# Shaping a nanobody against a Streptomyces GIY-YIG nuclease family protein

The starting design is a nanobody that lays its CDR loops and part of its framework across a largely hydrophobic patch of helix and strand on its target, a GIY-YIG nuclease family protein from Streptomyces. Every structure and effect described here is computed, not measured.

Target sequence: MLVHNCNKNQGIYVFNDLTKPGHVYVGKTNDFNVRLAKHIQLGRLADKADAICVHVCGDDTELRITEHIFKDQFQKMGIKLSSGIEGYGRNLYNARKYAVQLELPFEK

Starting nanobody: QVQLVESGGGLAQAGGSLRLSCAASGRTSSIFAMAWFRQPPGKEREFVAAGIWRGGSTYYADSVKGRFTISRDNAKNTVYLQMNSLKPEDTAVYYCAALVLDGSGSNPLPTYWGQGTQVTVSS

The two are predicted to dock like this:
């Protein structure tokens, strides 16, 4: 498992979706344990340990932008997603990119 | 944090075969997926094939399906691209890429690239 200890339960999770062979599920959550348990109940995931969880610090905006980055990067690698790309997260990402060109701290 | 080195490129005849290798070193435990891209002469880089490091899922561009196979050797941290039934249009610089999960930086999902290896297919 690539996840450091998930004591802080907020972040992005990734797993091979058992209900859509060859598709990867990417999602965000404020509580990995609750959300992964629901995916197990829905048959998408067999065990929480089969998911990779990445902790994300910050508020809901940062979480949504990070989820968009993951989905976008996976698609660029040719990976099929079972979850759709959320338009709200894409809009937030685009707005942050524009603000970064105006010398906000997000750009390095 | 992750270094990728491609090998196995060279000259092939149409209808022939080549096997490309991409050896990963460094923090390889964080690799989520590895992929092959190629850049034909005078064209933009394009996706060829990808494999999920965890699980067995593989993905192929339509132009290579049935001819190319991506595989890996986890003990050697190496991914392969077996290229069969080569065509002149497969001529390109082939690049290995790794998608890495990294929670410590400002980019949680960086992509690492190899140097590229030339594949030339003559008629």
């Amino acid at each position: 498992m690539l996840v450091h200890n998930c004591n802080k339960n907020q972040g992005i999770y990734v797993f091979n979706d058992l209900t859509k062979p060859g598709h990867v599920y990417v999602g965000k959550t404020n509580d990995f344990n609750v959300r992964l348990a629901k995916h197990i109940q829905l048959g998408r995931l067999a065990d929480k340990a089969d998911a990779i969880c990445v902790h994300v610090c910050g508020d809901d905006t940062e979480l949504r932008i990070t989820e968009h980055i993951f989905k976008d990067q996976f698609q660029k690698m040719g990976i099929k997603l079972s979850s759709g790309i959320e338009g709200y997260g894409r809009n937030l990402y685009n707005a942050r990119k524009y603000a970064v060109q105006l010398e906000l701290p997000f750009e390095k | 944090q992750v270094q990728l080195v491609e090998s196995g490129g060279g000259l092939a005849q149409a209808g022939g075969s080549l096997r490309l290798s991409c050896a990963a070193s460094g923090r390889t435990s964080s690799i989520f997926a590895m992929a092959w891209f190629r850049q034909p002469p005078g064209k933009e880089r394009e996706f060829v094939a990808a494999g999920i490091w965890r699980g067995g899922s593989t993905y192929y561009a339509d132009s290579v399906k049935g001819r190319f196979t991506i595989s890996r050797d986890n003990a050697k941290n190496t991914v392969y691209l077996q290229m069969n039934s080569l065509k002149p249009e497969d001529t390109a610089v082939y690049y290995c890429a790794a998608l890495v999960l990294d929670g410590s930086g400002s980019n949680p999902l960086p992509t690492y690239w190899g140097q590229g290896t030339q594949v030339t297919v003559s008629s």

Numbering runs sequentially along each chain and follows no antibody scheme. Target M77 is surrounded by binder A35, F37, F47, A97 and L99. In CDR3, L99, L101 and L109 cover target F70, Q73 and F74, while T111 hydrogen-bonds to that same Q73. Binder F32 rests on target V14, I52 and F74, and the binder's own I52 and Y59 meet target I79.

Each mutant is built from and compared with the reference, meaning the best design so far.

## CDR2 and the pocket around target M77

The swap S57K, in CDR2, is predicted to destabilize the complex severely. Serine only grazes target N16, and with lysine the nanobody has no reliable placement. A long, positive side chain may be hard to accommodate near target K20.

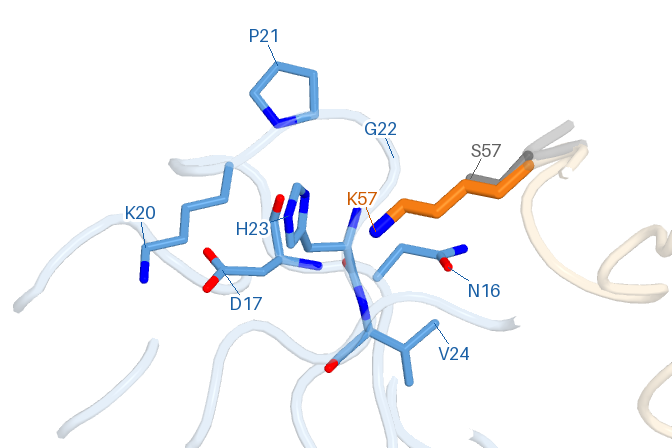
S57K overlaid on the reference pose near target N16, K20 and H23, with the old side chain gray, the new one orange and target residues blue. Throughout, dashed lines are the polar contacts of just the one model drawn; the text counts only contacts that most of the models share.

Combining I52N, G103P and S106R also brings a large predicted destabilization. Binder I52 lies against target I79 in the reference, while G103 and S106 make no lasting contact. The mutant's pose is uncertain, and the damage cannot be assigned to any one swap.

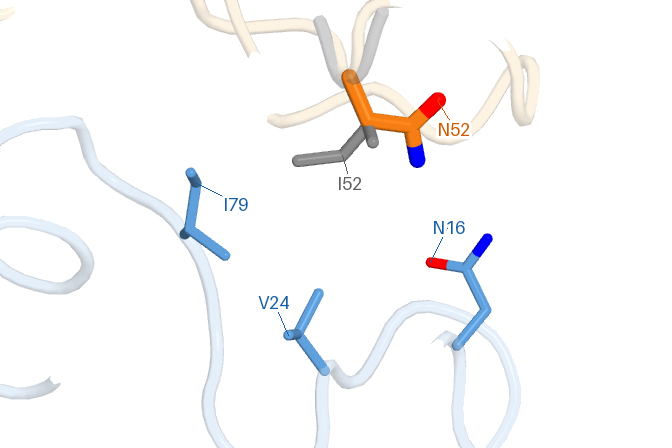
I52N overlaid on the reference pose beside target N16, V24 and I79.

A35G, in CDR1, is predicted to stabilize the complex. Alanine presses on target M77, whereas glycine hardly reaches it, and binder A50 now meets the methionine. Removing a methyl group may give M77 more room to settle into its pocket. This mutant becomes the reference.

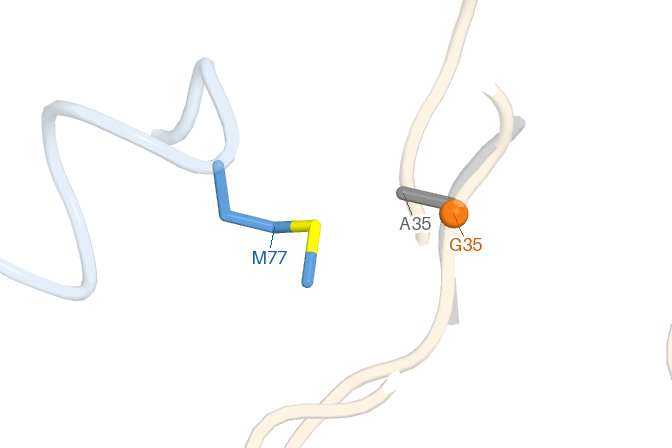
A35G next to target M77.

Together, A50W, A98W and N107S are predicted to destabilize the complex greatly. Beforehand, binder A50 sits against target M77, A98 brushes it, and N107 skims target I69 and Q73. Afterwards no dependable pose emerges. The tryptophans may overfill the space around M77, although neither is tested alone.

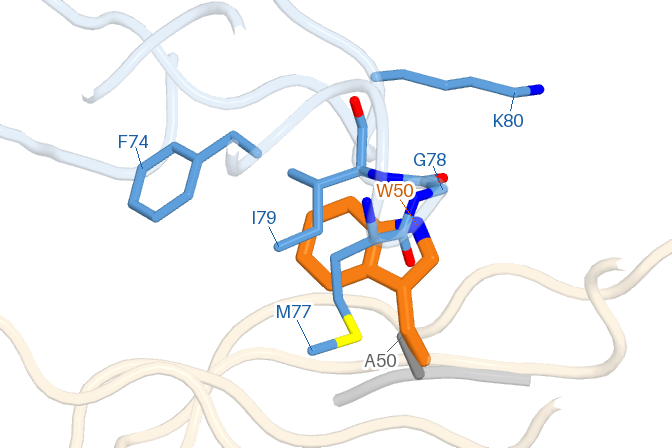
A50W overlaid on the reference pose among target F74, M77 and I79.

## CDR3 along the target helix

A large destabilization of the complex is predicted for L99F. This CDR3 leucine fits against target Q73, F74 and M77, and the phenylalanine mutant cannot be placed with confidence. Both side chains are hydrophobic, so the likely problem is the size and rigidity of the ring.

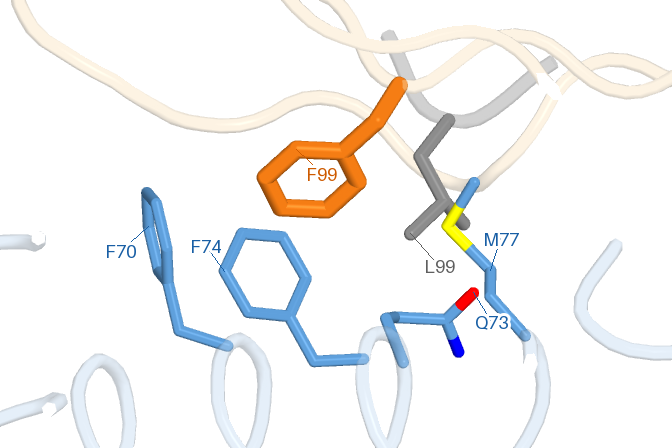
L99F facing target F70, Q73, F74 and M77.

N107Y is predicted to destabilize the complex. Where asparagine lightly touches target I69 and Q73, tyrosine hydrogen-bonds to target E62 and leans on T66 and I69. However, the nanobody shifts, pulling binder A50 off target M77 and binder P108 off target I69 and F70. The new contacts apparently fail to repay that rearrangement.

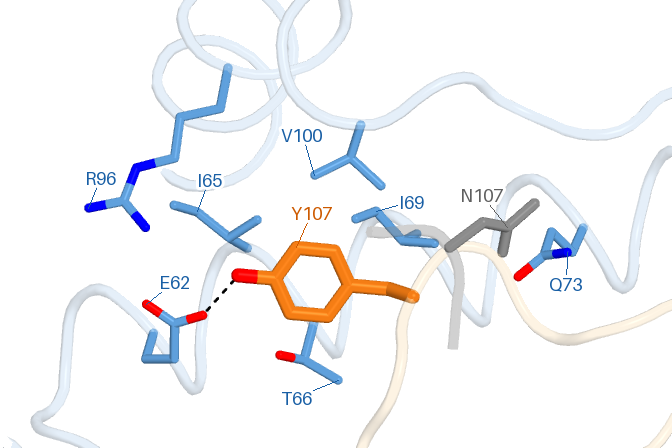
N107Y with target E62, T66, I69 and Q73.

S106T leaves predicted stability essentially unchanged. Serine's faint contact with target I69 gives way to threonine packing against target Q101. That contact brings no evident benefit, and the reference keeps serine.

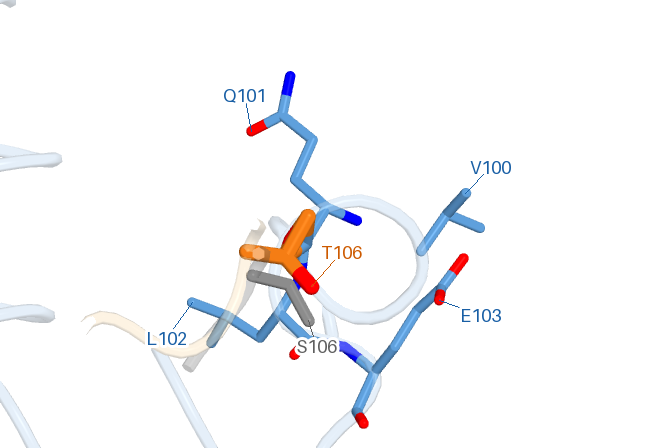
S106T beside target V100, Q101 and L102.

The mutant carrying Y59D, L99F and P108W is predicted to destabilize the complex sharply. In the reference, binder Y59 hydrogen-bonds to the backbone of target G22 and covers G78, I79 and K80. Binder L99 sits on the helix, and P108 meets target T66, I69 and F70. The mutant has no trustworthy pose. Since L99F is very harmful alone, this says little about the other swaps.

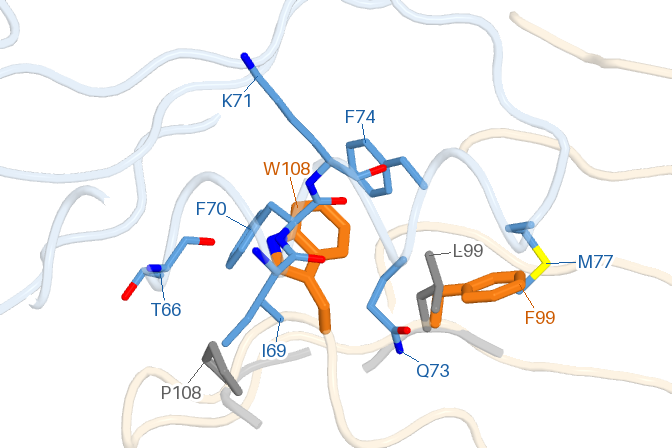
P108W and L99F overlaid on the reference pose along target I69, F70, F74 and M77.

## CDR2 and the surrounding contacts

With S57D, the complex is predicted to be about as stable as before. In the current reference, serine hydrogen-bonds to target N16, while aspartate merely brushes target N16, G22 and H23. The bond seems dispensable, and the swap is not kept.

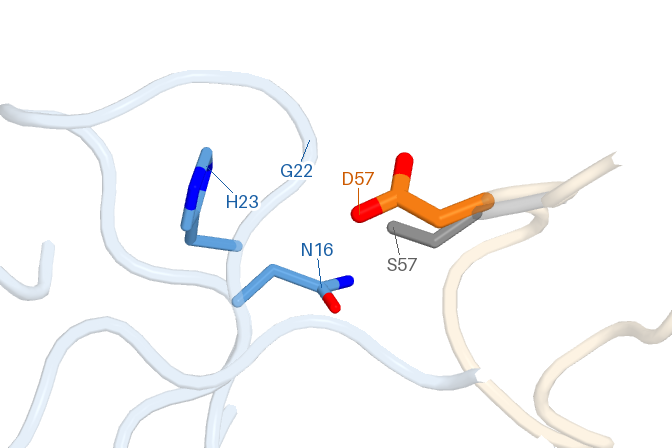
S57D near target N16, G22 and H23.

Y59F is predicted to destabilize the complex. Tyrosine bonds to the backbone of target G22 while lying across G78, I79 and K80. Phenylalanine keeps the ring but lacks the hydroxyl, and the pose becomes uncertain. This suggests that the hydrogen bond helps hold CDR2 in place.

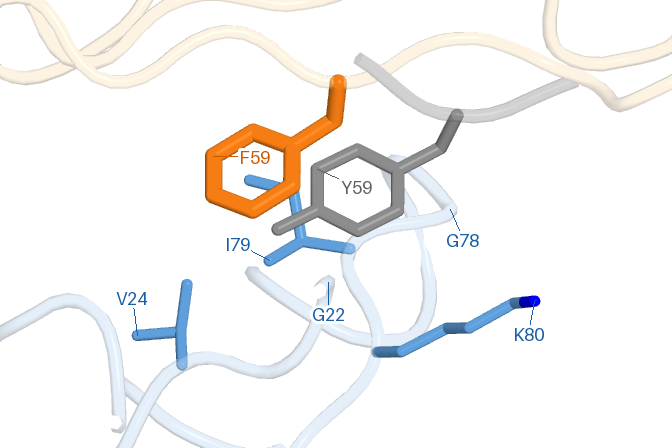
Y59F among target G22, G78, I79 and K80.

Destabilization is also predicted when G35A, S104T and P110Q come together. Binder position 35 touches target M77 only lightly with either residue, position 104 stays free, and position 110 loses a glancing contact with target Q73. Elsewhere, binder A50, L99 and P108 lose their packing on target M77, Q73 and I69, respectively. Undoing A35G is a plausible cause, though the other swaps may contribute.

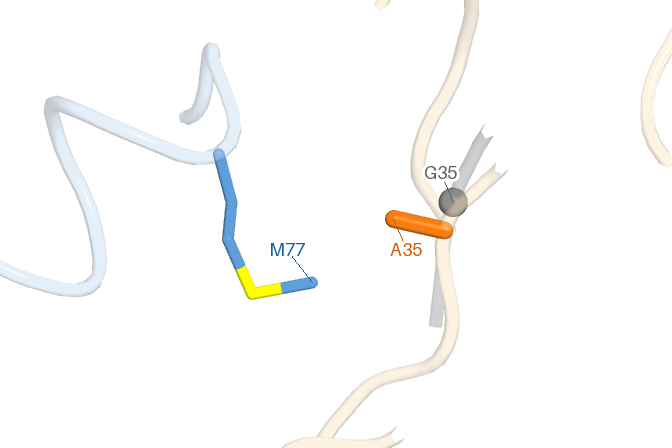
G35A next to target M77.

S57A makes no appreciable difference to predicted stability and is not carried forward. Alanine cannot form serine's hydrogen bond to target N16 and only grazes it. Binder A50 also slips off target M77, so that contact alone probably does not explain the benefit of A35G. Position 57 thus accepts serine, aspartate and alanine, which points to length or positive charge as the trouble with lysine.

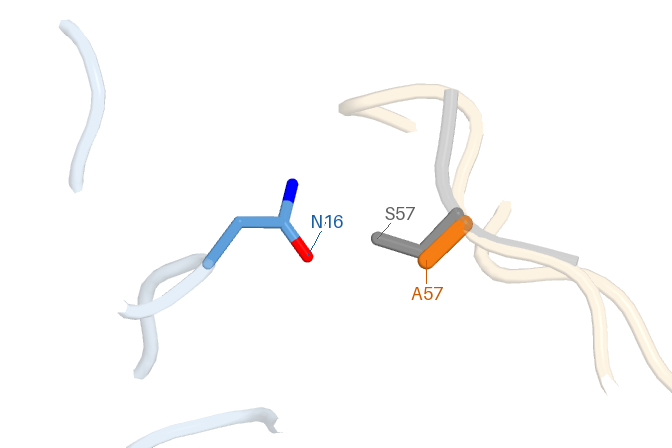
S57A beside target N16.

## The hydrophobic face and its rim

L101Y, in CDR3, is predicted neither to stabilize nor to destabilize the complex noticeably. Tyrosine covers target V54 and F70 just as leucine does, although binder A50 loses target M77 and binder Y59 loses target G78 and K80. There appears to be room for a ring here, but leucine stays in the reference.

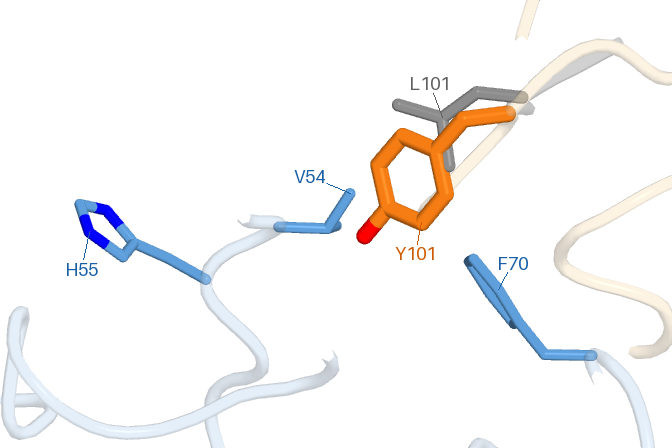
L101Y with target V54, H55 and F70.

Near the end of CDR3, T111F is predicted to stabilize the complex. Threonine's hydrogen bond to target Q73 is replaced by a ring lying on target Q73, K76 and M77. The methionine and the aliphatic stems of glutamine and lysine offer a nonpolar surface, and covering it plausibly outweighs losing both that bond and one from binder R54 to the backbone of target A49. The reference now carries A35G and T111F.

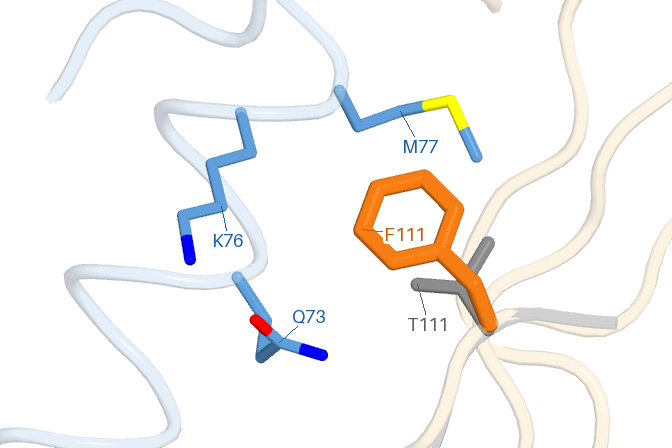
T111F against target Q73, K76 and M77.

For P108Y, the prediction is a strongly destabilized complex. Proline nestles against target I69 and F70, whereas tyrosine meets target T66 and F70 in a shifted pose. Binder F32 loses target V54 and F70, and binder Y59 no longer packs against target G22. Proline's compact ring may support a loop shape on which distant contacts depend.

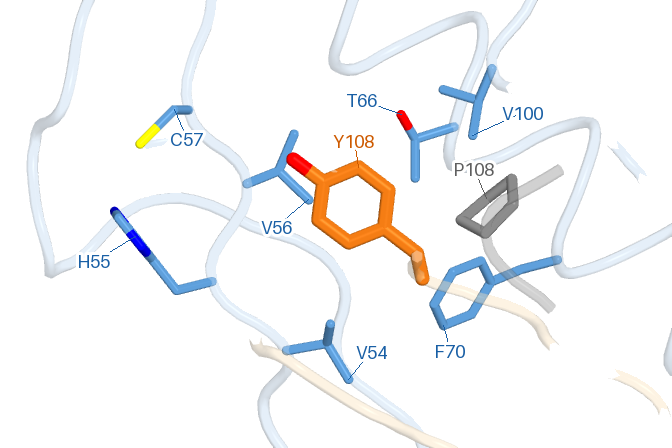
P108Y among target V54, T66 and F70.

I52N, S106R and P110A are jointly predicted to stabilize the complex. Binder position 52 trades packing on target V24 and I79 for a hydrogen bond to target N16. Positions 106 and 110 give up slight contacts with target I69 and Q73. As the pose shifts, binder F32 moves from target V54 and F70 onto V24 and I79, binder L101 gains target V14, and binder L99 leaves target Q73.

All three swaps enter the reference, and none can be credited individually. I52N and S106R fare badly in the earlier mutant with G103P, so either that proline or the different background may explain the contrast.

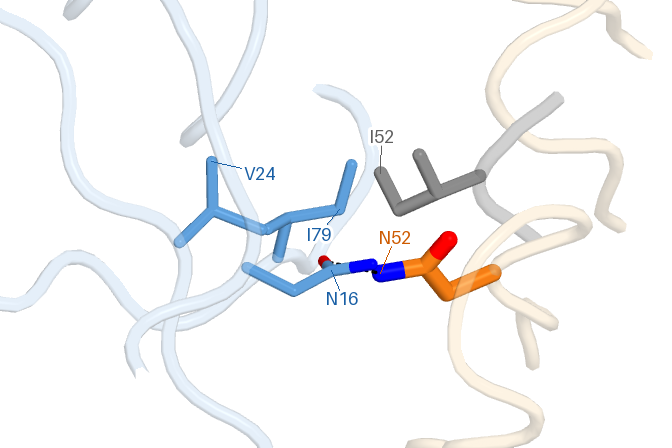
I52N with target N16, V24 and I79.

A mutant with F32P, A97L and F111H is predicted to destabilize the complex heavily. In the reference, binder F32 spans target V14, V24, I52, F74 and I79, binder A97 meets target M77, and binder F111 covers target K76 and M77. No convincing pose remains. Losing the ring at 32, crowding at 97 or adding polarity at 111 could each be responsible.

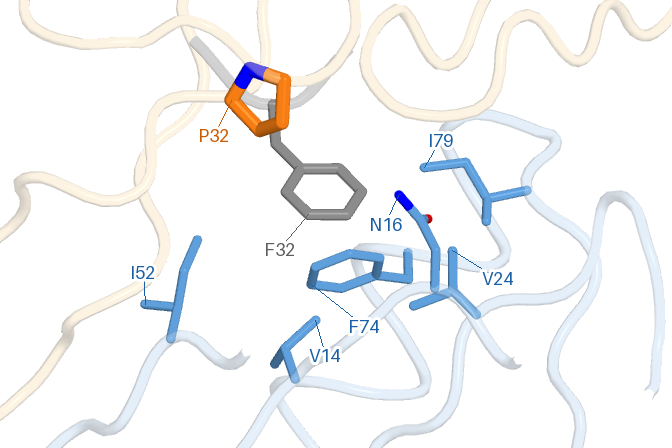
F32P overlaid on the reference pose among target V14, V24, I52, F74 and I79.

L99K produces a large predicted destabilization. Leucine is tucked against target F74 and M77, and the lysine mutant finds no well-defined position on the target. Burying a charge between these nonpolar side chains is probably too costly.

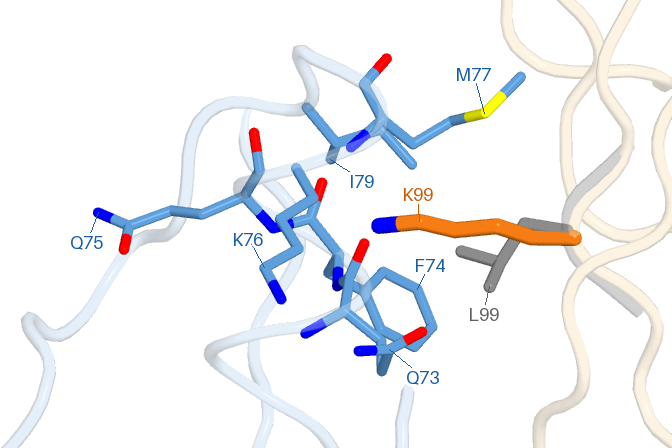
L99K overlaid on the reference pose near target Q73, F74 and M77.

## What this target wants from a binder

The best design carries A35G, I52N, S106R, P110A and T111F. Its complex is predicted to be far more stable than the starting one, and its interface is modelled with confidence.

Final nanobody: QVQLVESGGGLAQAGGSLRLSCAASGRTSSIFAMGWFRQPPGKEREFVAAGNWRGGSTYYADSVKGRFTISRDNAKNTVYLQMNSLKPEDTAVYYCAALVLDGSGRNPLAFYWGQGTQVTVSS

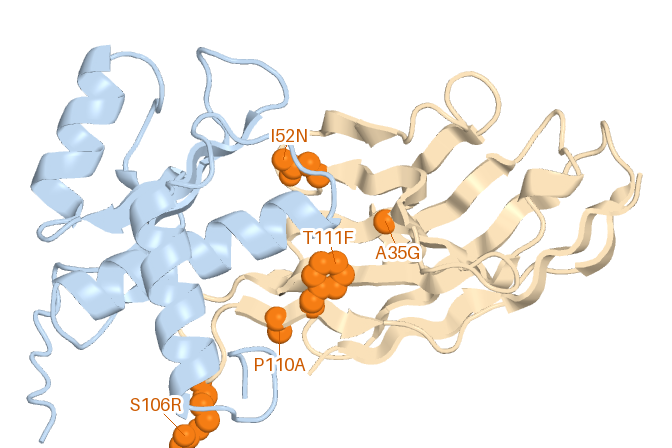
The whole final complex, with the target pale blue, the binder pale orange and side chains that differ from the start as orange spheres.

The predictions favor a snug, nonpolar pocket for target M77, lined by binder F37, F47, A50, A97 and L99, with glycine at 35 and phenylalanine at 111. Position 99 prefers leucine to either an aromatic ring or a positive charge. Next to this pocket, binder F32, L101, P108 and L109 cover the hydrophobic face formed by the target's strands and helix, and position 101 accepts tyrosine as well.

At the rim, the predictions favor tyrosine at binder position 59, with its hydroxyl available to the backbone of target G22. Asparagine at 52 pairs with target N16, although the evidence for it comes only from combined swaps. Position 57 tolerates several short side chains.

The swaps to avoid are lysine at 57, phenylalanine at 59, phenylalanine or lysine at 99, tyrosine at 107 or 108 and, less certainly, added bulk inside the M77 pocket. A new contact is expected to help only when the rest of the interface can accommodate it.